# Mutations in a nanobody modelled against an archaeal NYN domain protein

The target was an NYN domain-containing protein from Archaea, and the sequence used may represent a single domain of it. The modelled site comprised a helical surface and an adjacent strand near the C-terminus, both mixing charged and hydrophobic side chains. The binder was a 116-residue nanobody (VHH). All structures and binding outcomes described here were computed, not measured.

Target sequence: MSSRAERIAVFLDFKTFNQLEMLSDLMEKLRGMGRIIRATLFIGQDEISSARDYLPEIAKLGLEPVVTVFSKGVKATLDVVESCYREDLSVLVLGWSDDSLLPPLLEVRERKKIWMITREGEPLEDIRKIADKVIEFEER

Starting nanobody sequence: QVQLQESGGGLVQPGGSLRLSCAASGDISSITDIGWYRQSPGKQRELVATIFKSGFFLHVYSVKGRFTISRENAKNAWYLQMNSLKPEDTGVYYCHARLLFGRDSWGQGTQVTVSS

This is the structural model for those sequences.
Amino acid sequence: MSSRAERIAVFLDFKTFNQLEMLSDLMEKLRGMGRIIRATLFIGQDEISSARDYLPEIAKLGLEPVVTVFSKGVKATLDVVESCYREDLSVLVLGWSDDSLLPPLLEVRERKKIWMITREGEPLEDIRKIADKVIEFEER
Amino acid sequence: QVQLQESGGGLVQPGGSLRLSCAASGDISSITDIGWYRQSPGKQRELVATIFKSGFFLHVYSVKGRFTISRENAKNAWYLQMNSLKPEDTGVYYCHARLLFGRDSWGQGTQVTVSS
């Protein structure tokens, strides 16, 4: 085929990516940048009321909503570390607003490419420096 | 069934500005986003910026604050304003349209050269 398409796992934080239109645009863009093998939207217990009415539409975008009881960071860390050892993946795409994923990213960077998707504002410098690609999403 | 034509490239000094234009014809209503990509000699084509029909934008961090993508719906045209240009911005810039049902279209490219 025309390229060796990247095989992508997507991990998004609902705190940052909480608008259906934004999620739709991002997922469609990512499909053009590689083959999406899995995609997860992490929803904290305190965000359930905001997300509940949108769950069917989120699922239609190809995102698996994962509601966490304790910490989104702990659950996401487990999933990211598991994914970095998968031979069917080449890239992990992370849309995360804080440094809770920094420790697992230090291990992941030796095994997979890391793409960070951020919103207006700077991610922490340490996170930016370990990513192979940083893409910022803006409104307006 | 969408044709794209880029224009506006050229030779410019470091710190200078250029404005790239992308004119679209054909099935315009099928376009969901327009993106600018660039390719330096010996490197893969890389994303620079995208504007979505929704009005959201995205860009690679390295052009933050320097490049601005915009659209003019009345003319079926999109623009990339490039300010504070650096030698590392040198390359061929391509306009790309994503279309409904997984289709896309590419322009032929326009050369941007930033040299002292």

Residues are numbered sequentially along each chain, without an antibody numbering scheme. In the starting model, the nanobody's CDR2 and nearby framework paired with target strand Val134–Glu138, while its Asp33, Tyr37 and Thr50 surrounded target Lys29 on the helix. Each trial mutated the best design so far, termed the parent, and was compared with it.

## CDR2 and the acidic side chains

In trial 1, His59Asn in CDR2 sharply lowered computed binding. The histidine had paired its backbone with target Glu136, rested against Glu136 and Glu138, and hydrogen-bonded to Glu138. The variant could not be placed reliably on the target. Asparagine may offer too little surface to cover this part of the strand.

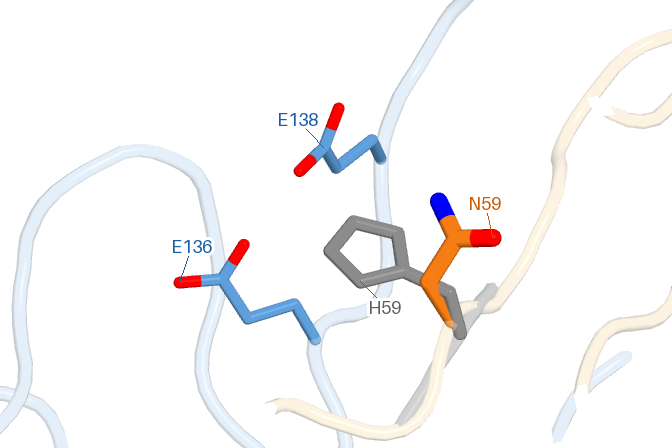
His59Asn near target Glu136 and Glu138, with the old side chain in gray, the new one in orange and target residues in blue. In every panel, a dashed line is a polar contact in that particular model; some don't hold up in repeat predictions, and the text doesn't count them.

Ser54Gly, also in CDR2, gave a poorer predicted binder in trial 2. Serine had lain against target Glu21 and hydrogen-bonded to Asp25, whereas glycine only grazed Glu21. Small packing gains elsewhere apparently did not make up for the missing hydroxyl.

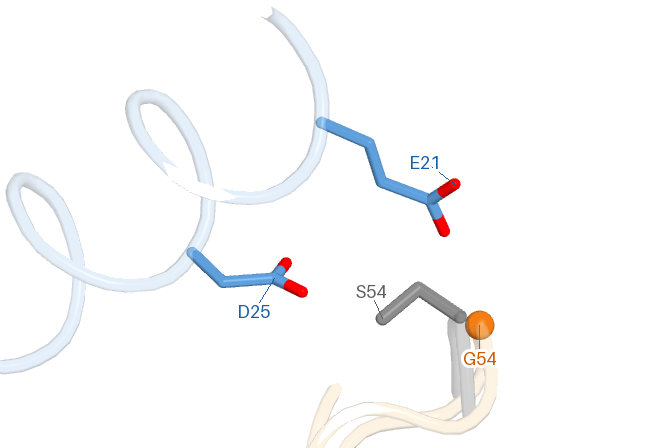
Ser54Gly with target Glu21 and Asp25.

Trial 3 introduced Ser54Arg, which underperformed in silico. Arginine kept the packing against target Glu21 and formed salt bridges with Glu21 and Asp25. These favorable-looking contacts did not explain the result, although immobilizing a long, flexible side chain can offset the benefit of charge pairing.

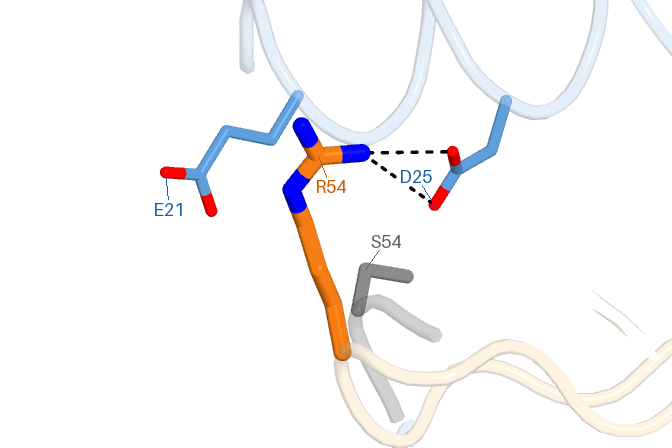
Ser54Arg with target Glu21 and Asp25.

## CDR3 and CDR1 beside the helix

With Arg98Gly in CDR3 (trial 4), computed binding went up, and the variant became the parent. Arginine had packed against target Glu28 but brought its positive charge close to Lys29. Glycine made no persistent contact, so relief of repulsion or crowding was the likely benefit. Nanobody Leu47 also reached target Met33, while His59 lost its hydrogen bond to Glu138.

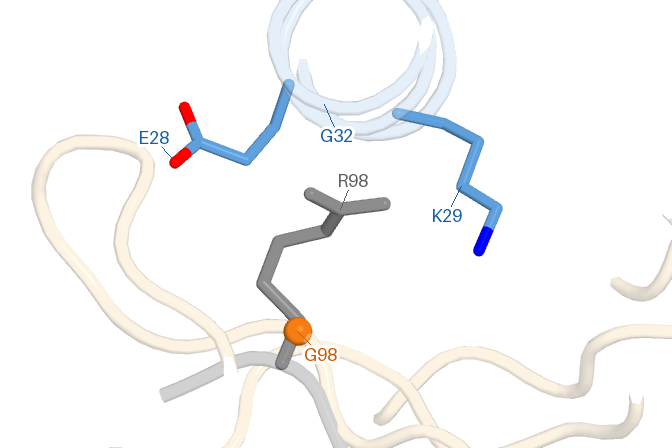
Arg98Gly with target Glu28, Lys29 and Gly32.

Gly98Phe, in trial 5, was predicted to be deleterious. The ring added packing against target Glu28, Lys29 and Gly32, and nanobody Thr32 gained a hydrogen bond to Glu28. Since an uncharged residue also fared worse than glycine, bulk or backbone flexibility may have mattered here as well as charge.

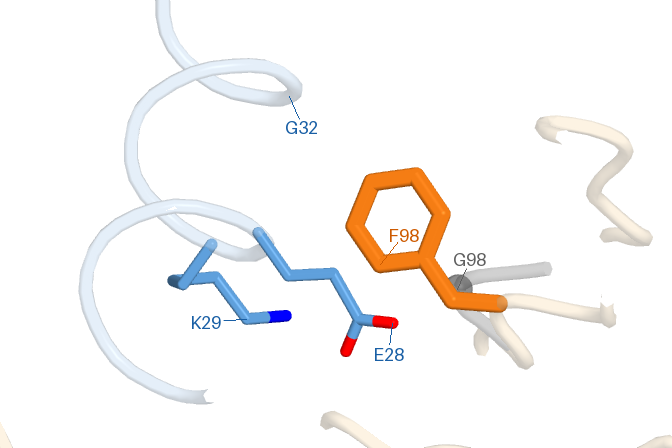
Gly98Phe with target Glu28, Lys29 and Gly32.

Trial 6 placed Asp33Phe in CDR1 and yielded a much poorer predicted binder. The salt bridge from aspartate to target Lys29 was removed, and the nanobody adopted a different pose, with the phenylalanine against target Pro56 and Lys60. In this parent, the charge pair may have helped fix the orientation.

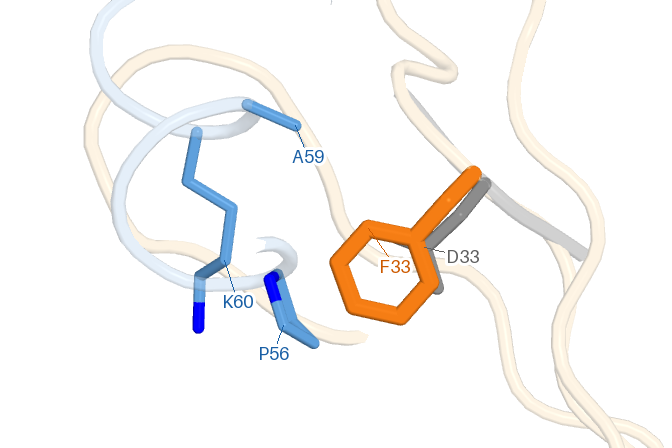
Asp33Phe with target Pro56, Ala59 and Lys60, the old binder laid onto the new pose.

## The aromatic residues of CDR2 and the neighboring loops

Trial 7 combined Phe52Ile in CDR2 with Gly102Asp in CDR3, and computed binding fell steeply. Phe52 had spanned helix and strand, touching target Asp25, Lys29 and Phe137, while the Gly102 backbone had hydrogen-bonded to Arg4 and Glu28. No dependable pose remained. Either the missing ring or a new carboxylate near Glu28 could have been responsible.

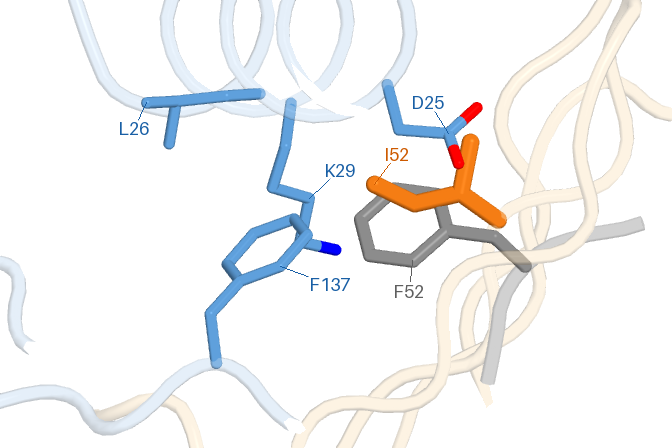
Phe52Ile with target Asp25, Leu26, Lys29 and Phe137, the variant laid onto the parent's pose.

Phe52Val with Phe56Val, both in CDR2, was predicted to be very harmful in trial 8, leaving the binding mode unresolved. Phe56 had covered target Glu21, Met22, Phe137 and Glu139, next to the patch under Phe52. Short, branched valines probably could not cover the same surface, but their separate effects were unknown.

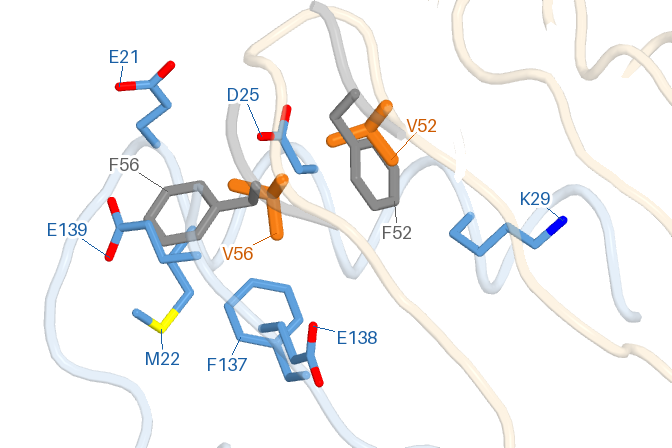
Phe52Val and Phe56Val with target Glu21, Met22, Asp25, Lys29 and Phe137 to Glu139.

In trial 9, Asp33Phe together with Phe56Asn outperformed the parent in silico, and both were carried forward. Phe33 replaced the salt bridge with packing against target Glu28 and Lys29, and nanobody Thr32 hydrogen-bonded to Glu28. Asn56 gave up the broad aromatic contact but still touched target Phe137 and hydrogen-bonded to Asp25 and the Arg140 backbone.

Asp33Phe alone had been strongly deleterious in the same parent, so its predicted effect depended on position 56. The asparagine's polar links may have held the pose, although Phe56Asn was never tested alone.

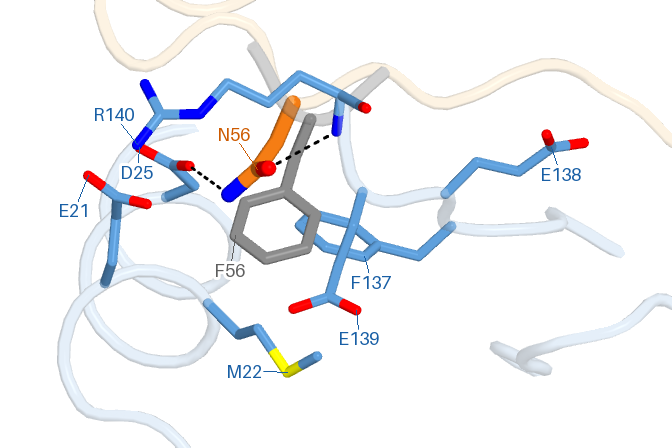
Phe56Asn with target Glu21, Met22, Asp25 and Phe137 to Arg140.

Gly98Phe was applied to this parent in trial 10 and underperformed by a wide margin in silico. The ring now reached only target Gly32, and nanobody Thr32 lost its hydrogen bond to Glu28. With Phe33 already lying on Glu28 and Lys29, there may have been little room for another aromatic group.

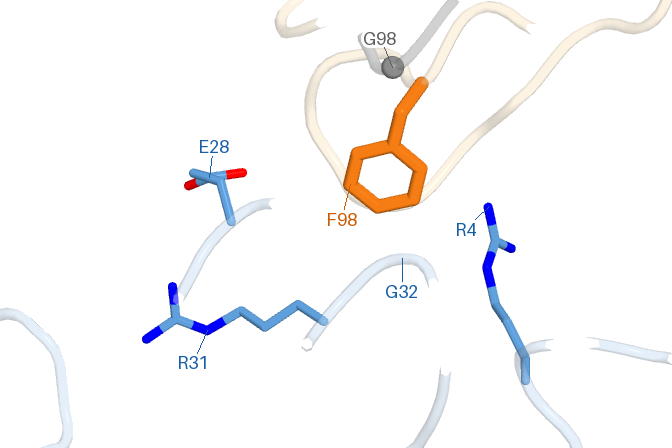
Gly98Phe with target Arg4, Glu28, Arg31 and Gly32.

## CDR2 between helix and strand

Leu58His (trial 11) was predicted to be strongly deleterious. Leucine had sat on the hydrophobic side chains of target Ile135 and Phe137, and the histidine variant found no reliable pose. A polar ring probably matched this nonpolar patch poorly.

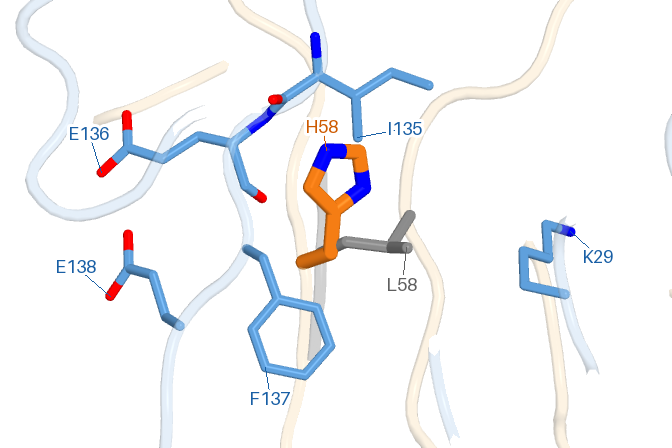
Leu58His with target Lys29 and Ile135 to Glu138, the variant laid onto the parent's pose.

In trial 12, Ser54Asp plus Leu58Asn drove computed binding far down, with no clear placement on the target. Aspartate would put negative charge beside target Glu21 and Asp25, where serine had fitted, and asparagine would put a polar amide on Ile135 and Phe137. Either mismatch might have sufficed.

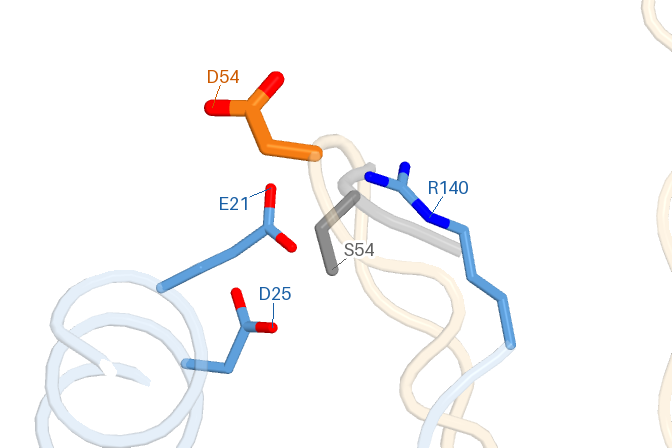
Ser54Asp with target Glu21, Asp25 and Arg140, the variant laid onto the parent's pose.

A far poorer predicted binder resulted from Phe52Arg and Ser54Lys in trial 13. The pair removed the ring on target Asp25, Lys29 and Phe137 and the hydroxyl bonded to Asp25, and the pose became uncertain. Positive charges might seem suited to the acidic helix, but Arg52 would also lie near Lys29. The two effects could not be separated.

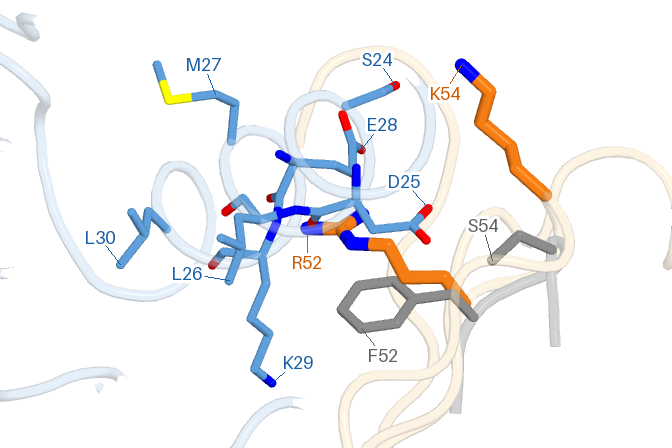
Phe52Arg and Ser54Lys with target Ser24 to Leu30, the variant laid onto the parent's pose.

Ser54Asn alone, in trial 14, was predicted to be very harmful and gave no trustworthy pose. Although asparagine can donate hydrogen bonds, it is larger than serine. With the glycine and arginine results, this suggested that the space beside target Glu21 and Asp25 suited a short hydroxyl specifically.

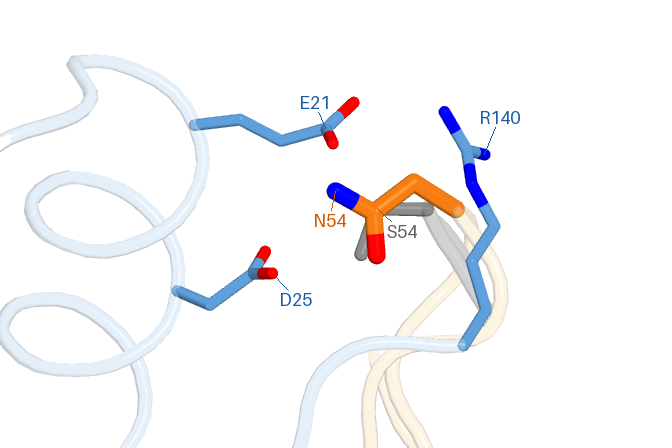
Ser54Asn with target Glu21, Asp25 and Arg140, the variant laid onto the parent's pose.

Computed binding dropped greatly with Asn56Arg in trial 15, and the complex was no longer well defined. Asparagine had touched target Phe137 and linked Asp25 to the Arg140 backbone. Despite the acidic surroundings, arginine was perhaps too long to reproduce that geometry.

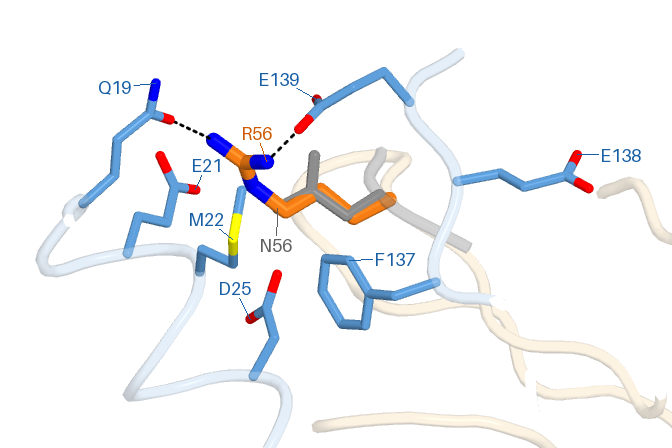
Asn56Arg with target Gln19, Glu21, Met22, Asp25 and Phe137 to Glu139.

## The paired strands

His59Tyr was predicted to be neutral in trial 16 and was not retained. Tyrosine preserved the backbone pairing with target Glu136 and the packing on Glu138, though not the packing on Glu136. Nanobody Leu58 gained contact with target Lys29, while Phe52 lost Phe137. Set against the asparagine result, this suggested that either aromatic ring could support the pairing.

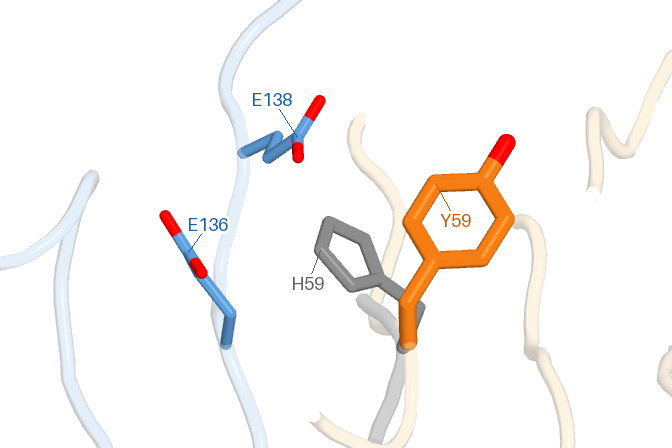
His59Tyr with target Glu136 and Glu138.

Trial 17, Leu58Asp, severely underperformed in silico, without a credible pose. Replacing leucine on target Ile135 and Phe137 with a carboxylate would remove hydrophobic packing and partly bury a charge, consistent with the other polar substitutions here.

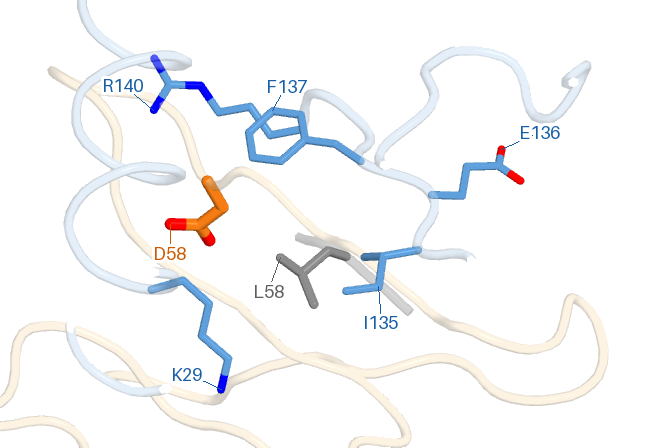
Leu58Asp with target Lys29, Ile135 to Phe137 and Arg140, the variant laid onto the parent's pose.

Phe57Arg, in trial 18, was predicted to be beneficial and was kept. Arginine retained the backbone pairing and packing with target Glu138, trading contact with Arg140 for a salt bridge to Glu138. That charge match plausibly explained the gain. Elsewhere, nanobody Leu58 reached target Lys29, the Gly102 backbone hydrogen-bonded to Arg4, and Phe52 no longer touched Phe137.

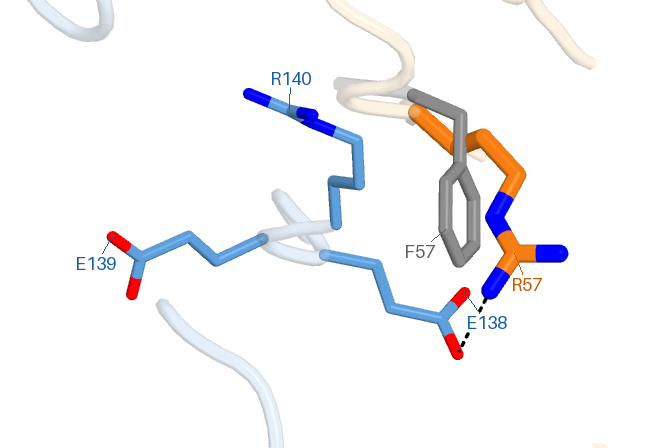
Phe57Arg with target Glu138, Glu139 and Arg140.

## The complex and the target's preferences

The best design carried Asp33Phe, Phe56Asn, Phe57Arg and Arg98Gly. It was a far better predicted binder than the starting nanobody, with a confidently modelled interface.

Final nanobody sequence: QVQLQESGGGLVQPGGSLRLSCAASGDISSITFIGWYRQSPGKQRELVATIFKSGNRLHVYSVKGRFTISRENAKNAWYLQMNSLKPEDTGVYYCHAGLLFGRDSWGQGTQVTVSS

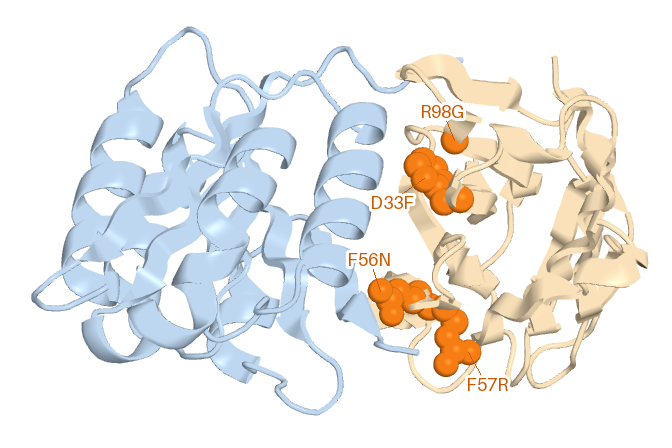
The final complex, with the target in pale blue, the nanobody in pale orange and side chains that differ from the start as orange spheres.

The predictions favored an interface carried by CDR2, with nanobody residues 57, 59 and 61 pairing their backbones with the target strand. Along it, they preferred arginine at 57 for target Glu138, leucine at 58 for Ile135 and Phe137, and histidine or tyrosine at 59. Toward the helix, they favored serine at 54 and, in combination, Asn56 near target Asp25 with Phe33 on Glu28 and Lys29. Phe52 appeared worth keeping, although it was only changed alongside other residues. Nanobody Tyr37 and Thr50 hydrogen-bonded to target Lys29 but were not varied.

The predictions disfavored polar residues at nanobody position 58, asparagine at 59, every tested replacement for Ser54, arginine at 56, and Phe33 alongside the original Phe56. At 98, glycine was preferred to either bulky side chain, even though it made no lasting contact with the target.